A nanobody against a putative pre-16S rRNA nuclease

The target was a bacterial putative pre-16S rRNA nuclease.

Target sequence: MTILGLDIGIKRTGVAISNEISSLCTPLDYISSKDNFLEKISKIIEDKKVEKIIIGLPKLLSGREGERAKYSRSISNLIKSKHKTIKVIMWDERLTTKQAEKYLKELDSNKRKIKDKIDSASAVLILENYLVSKGNL

Starting nanobody (VHH), numbered sequentially along the chain: QVQLVESGGGLVQPGRSLRLSCAASGYTFSILSMAWYRQAPGKQRELVASIFSGGTPYYADSVKGRFTISRDNGKNTVYLQMNSLKPEDTAVYYCNVLGRNYWGQGTQVTVSS

All structures and effects on binding described here were computed with a model, and none was measured.

Variant 1. F52S/Y59F gave a predicted loss against the starting sequence. In the nanobody's CDR2, F52 had rested on target P27, A121 and V124, while Y59 had no consistent contact. The variant could not be placed reliably on the target. Serine is probably too small and polar to cover that nonpolar patch, although the two mutations were not separated.

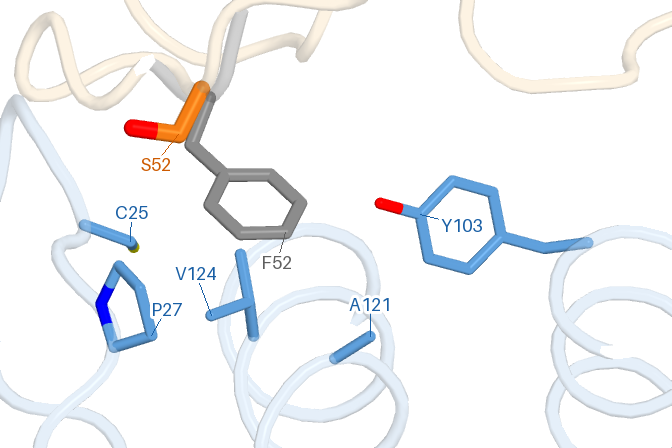
F52S overlaid on the parent pose near target P27, A121 and V124, with the old side chain in gray, the new one in orange and target residues in blue. Here and below, any dashes link polar atoms that lie close in one sampled model; the description keeps to bonds found in a majority of the models.

Variant 2. S53M/Y58L, both in CDR2, also ranked worse, and its pose was uncertain. Binder S53 had touched target L24 and hydrogen-bonded to E128 and the C25 backbone, and binder Y58 had lain against target L107 and I114. Methionine lacks serine's hydroxyl and needs more room, which may explain the result, but a cost from Y58L could not be excluded.

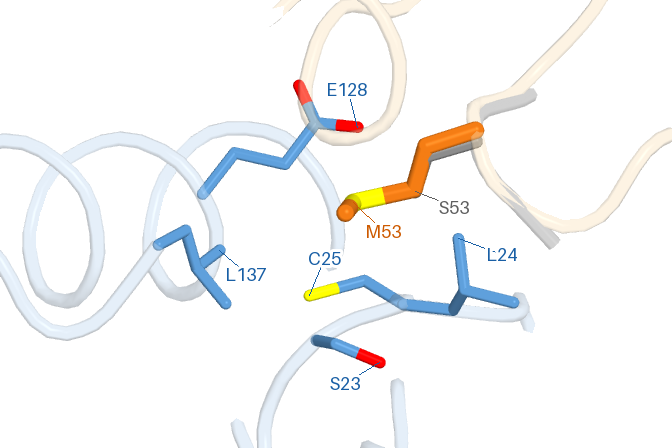
S53M beside target L24, C25 and E128.

Variant 3. T28S/F52P was predicted to bind more weakly, with no dependable pose. T28S took a methyl group from a CDR1 residue that had touched target L137. F52P removed the aromatic ring from target P27, A121 and V124 and constrained the CDR2 backbone. Either could have contributed, though the change at 52 was chemically the more drastic.

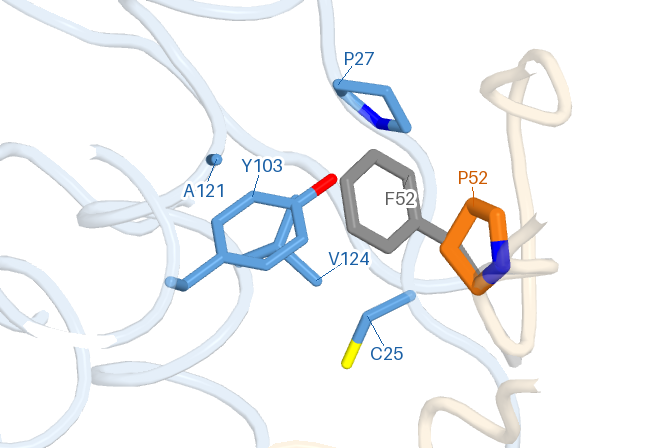
F52P overlaid on the parent pose, with target P27, A121 and V124.

Variant 4. For S30M/I31F in CDR1, predicted affinity was lower. Binder S30 had only grazed target S23 and L24, whereas I31 had sat against target S23, L131 and L137. Both replacements added hydrophobic bulk, but without a trustworthy pose the loss could not be assigned to either.

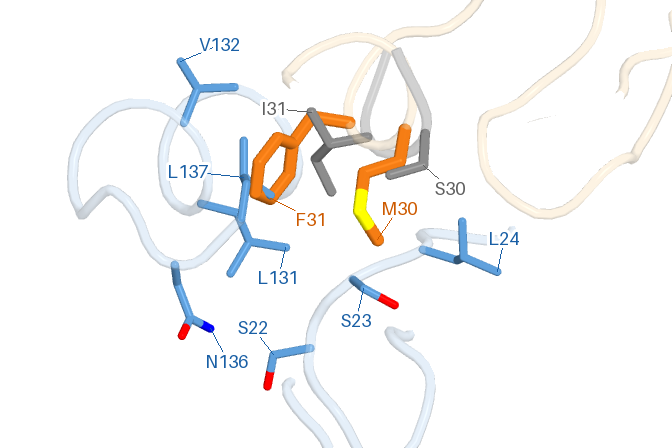
S30M/I31F overlaid on the parent pose near target S23, L24, L131 and L137.

Variant 5. R100V in CDR3 was predicted to be damaging. The arginine had hydrogen-bonded to target N129, which a short, nonpolar valine side chain cannot do. That bond may have helped hold the starting interface together, since the variant had no well-defined placement.

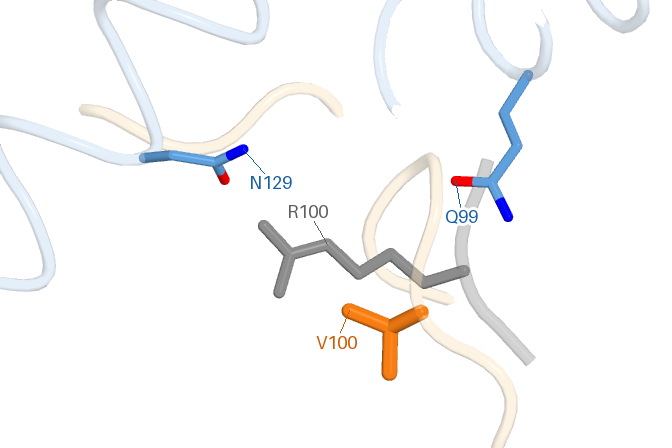
R100V with target Q99 and N129.

Variant 6. T28I ranked worse than the parent sequence. The CDR1 threonine had contacted target L137, a plausible partner for isoleucine too, yet the modelled complex became unreliable. The contacts did not explain this result.

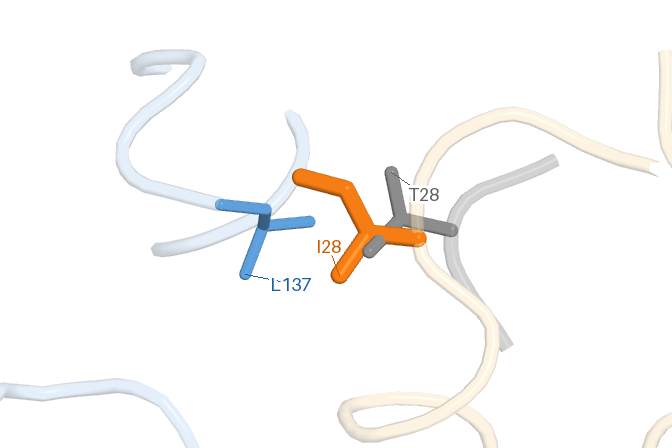
T28I overlaid on the parent pose beside target L137.

Variant 7. F52L/L98V produced a predicted loss and no credible pose. Both mutations kept hydrophobic character but shrank a side chain: binder F52 on target P27, A121 and V124, and binder L98, in CDR3, on target Y103. Reduced packing at either site was a possible cause. The starting sequence remained the parent.

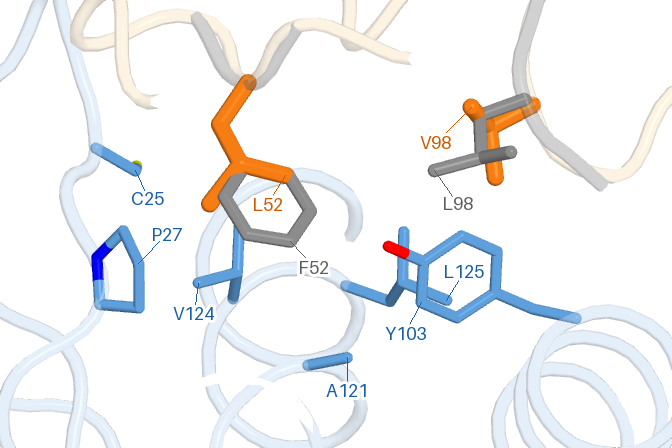
F52L/L98V overlaid on the parent pose, with target P27, Y103, A121, V124 and L125.

Variant 8. L98I brought a large predicted gain. The leucine had contacted target Y103, and the isoleucine kept that contact while also reaching target L125. Elsewhere, binder L47 gained packing against target E106, and binder S50 against target Y103. Because the two side chains are isomers, the benefit probably came from shape, with branching closer to the backbone suiting the surface formed by these helical target residues. L98I was carried into the parent sequence.

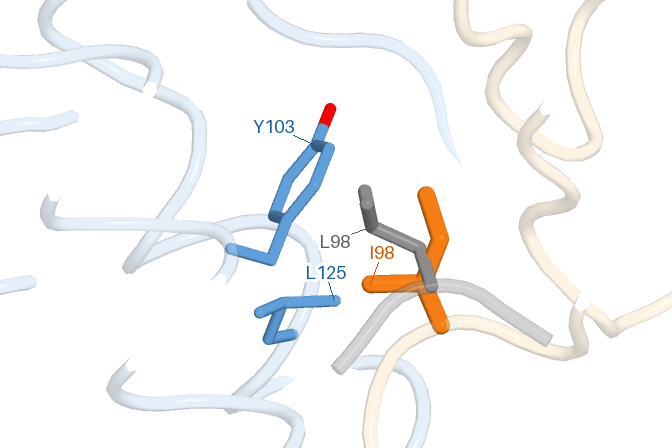
L98I with target Y103 and L125.

Variant 9. L32F/S53R ranked far worse than the new parent sequence. In CDR1, L32 had made only marginal contact with target E128, while in CDR2, S53 had fitted against target L24 and hydrogen-bonded to the C25 backbone. No reliable pose emerged. Arginine might in principle pair with E128, but crowding by either enlarged side chain may have outweighed any such attraction.

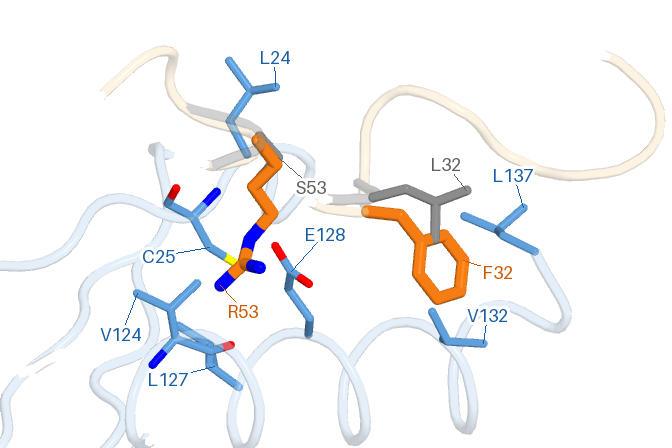
L32F/S53R overlaid on the parent pose near target L24, C25, E128 and V132.

Variant 10. With S30R/I98L, predicted affinity fell. Binder position 30 brushed target S23 and L24 whether it held serine or arginine. Restoring leucine at 98 kept the contact with target Y103 but lost the one with L125. This mirrored variant 8 and pointed to the reversion as the likelier cause, so I98 was retained.

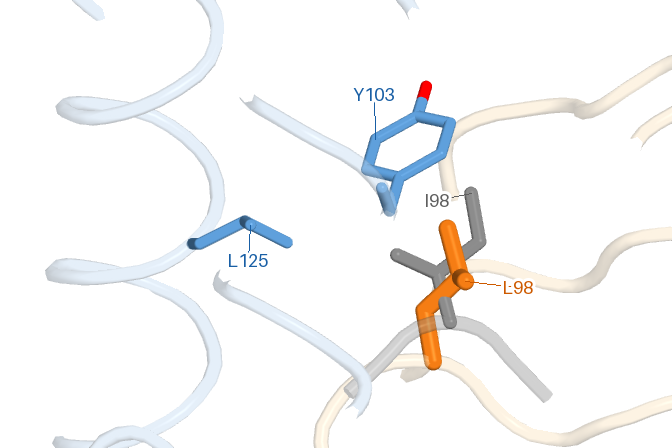
I98L with target Y103 and L125.

Variant 11. I31F/G99L was predicted to bind much more tightly. In CDR1, F31 kept the isoleucine's contacts with target S23 and L137 and added L24. In CDR3, G99 had offered only a backbone hydrogen bond to target T97, whereas L99 lay against target L125, E128 and N129. Binder Y37 also gained a hydrogen bond to target Q99 and packing on E106, and binder S53 gained packing on target E128.

Both larger side chains plausibly buried surface that had been left uncovered, but neither was tested alone. I31F had also been part of the predicted loss in variant 4, so its effect may depend on the accompanying mutation or the parent. Both mutations joined the parent sequence.

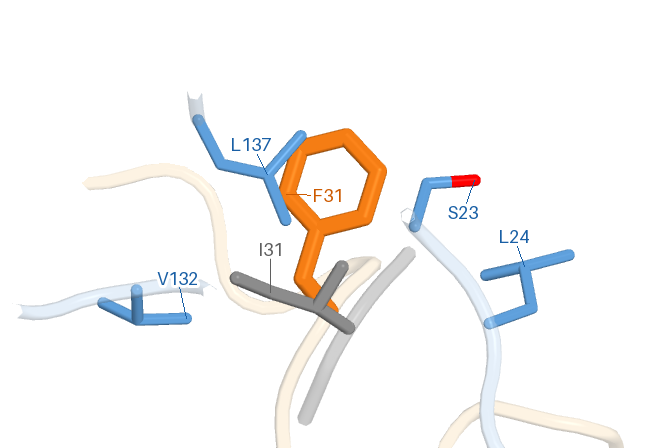
I31F among target S23, L24, V132 and L137.

Variant 12. I98N caused a large predicted loss. In the current parent sequence, binder I98 sat against target A100 and Y103. The variant adopted a different pose, in which N98 touched and hydrogen-bonded to target T26. A polar amide was presumably a poor match for the nonpolar site the isoleucine had filled, and the new hydrogen bond did not compensate.

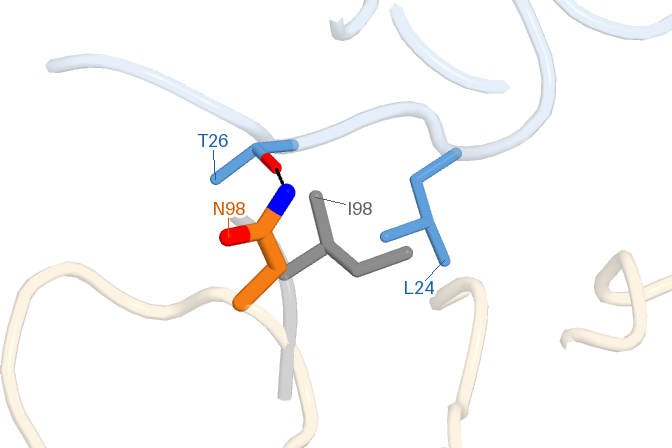
I98N near target L24 and T26, with the parent nanobody overlaid on the variant's pose.

Variant 13. S30R alone was predicted to be tolerated, ranking about level with the parent sequence. The serine had scarcely touched target L24, and the arginine had no persistent contact. This CDR1 position appeared to lie at the rim of the interface, where a long, charged side chain can point into solvent. The parent sequence was left unchanged.

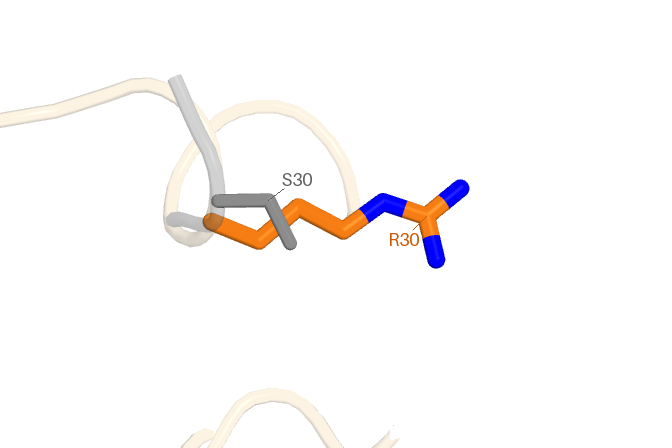
S30R, with no target residue close enough to be drawn.

Variant 14. S33D/I98R was predicted to be severely damaging and left the pose unresolved. Binder S33, in CDR1, had hydrogen-bonded to target E128 through both backbone and side chain, so aspartate would put one negative charge beside another. Arginine at 98 would bring a long, charged group to the nonpolar site at target A100 and Y103. Either mismatch might have been enough.

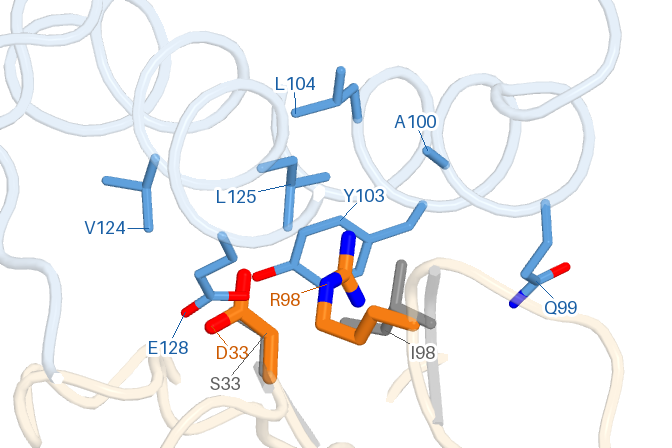
S33D/I98R overlaid on the parent pose near target A100, Y103, L125 and E128.

Variant 15. S30R/Y58I was predicted to be advantageous. Binder R30, like the serine before it, only skimmed target L24. In CDR2, Y58 had contacted target L107 and I114, while I58 kept L107 and exchanged I114 for R112 and I118. Since S30R alone had been neutral in the same parent sequence, the gain most likely came from Y58I, whose compact branched side chain may sit better among these largely aliphatic neighbours. Leucine at 58 had been tried only together with S53M, so it offered no clean comparison. Both mutations were kept.

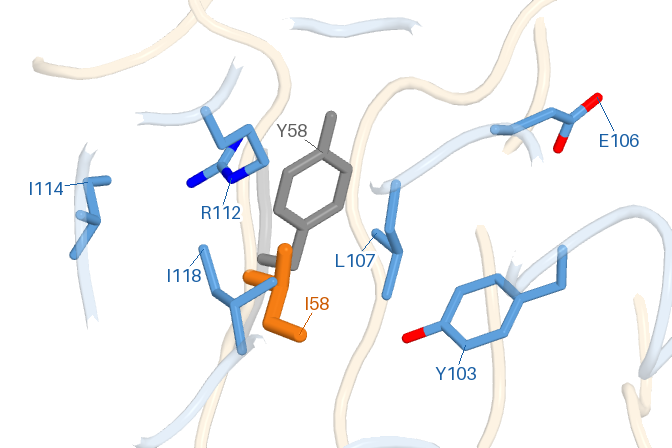
Y58I with target L107, R112, I114 and I118.

Variant 15 was the best design overall. It carried S30R/I31F/Y58I/L98I/G99L, ranked far better than the starting nanobody, and had a confidently predicted interface.

Final sequence: QVQLVESGGGLVQPGRSLRLSCAASGYTFRFLSMAWYRQAPGKQRELVASIFSGGTPIYADSVKGRFTISRDNGKNTVYLQMNSLKPEDTAVYYCNVILRNYWGQGTQVTVSS

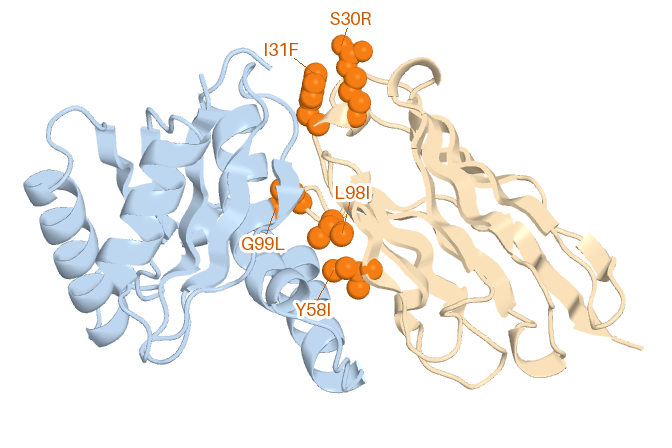
The final complex, with the target in pale blue, the nanobody in pale orange and side chains that differ from the start as orange spheres.

The predictions favored well-fitted hydrophobic side chains over the target's helices. Binder position 98, against target A100 and Y103, had the clearest preference: isoleucine ranked far above both leucine and asparagine. Isoleucine also appeared to suit position 58, against target L107, R112 and I118. Leucine at 99, on target L125, E128 and N129, and phenylalanine at 31, on target S23, L24 and L137, were favored as a pair. F52 covered target P27, A121 and V124, and every variant that replaced it ranked worse, though each carried a second mutation.

Around this packing, the modelled interface used small polar residues. Binder S33 and S53 hydrogen-bonded to target E128, S53 and G54 to the target C25 backbone, and S50 to target Y103. Framework Y37 added hydrogen bonds to target Q99 and E106. Binder position 30 accepted serine or arginine with little predicted difference.

The predictions argued against polar or charged residues at 98 and, on the evidence of paired mutations only, against smaller residues at 52, bulky ones at 53 and an acidic one at 33. T28I and R100V were each unfavorable in the starting sequence, so the model rewarded added hydrophobicity only at particular sites, probably where the side chain's shape matched the target.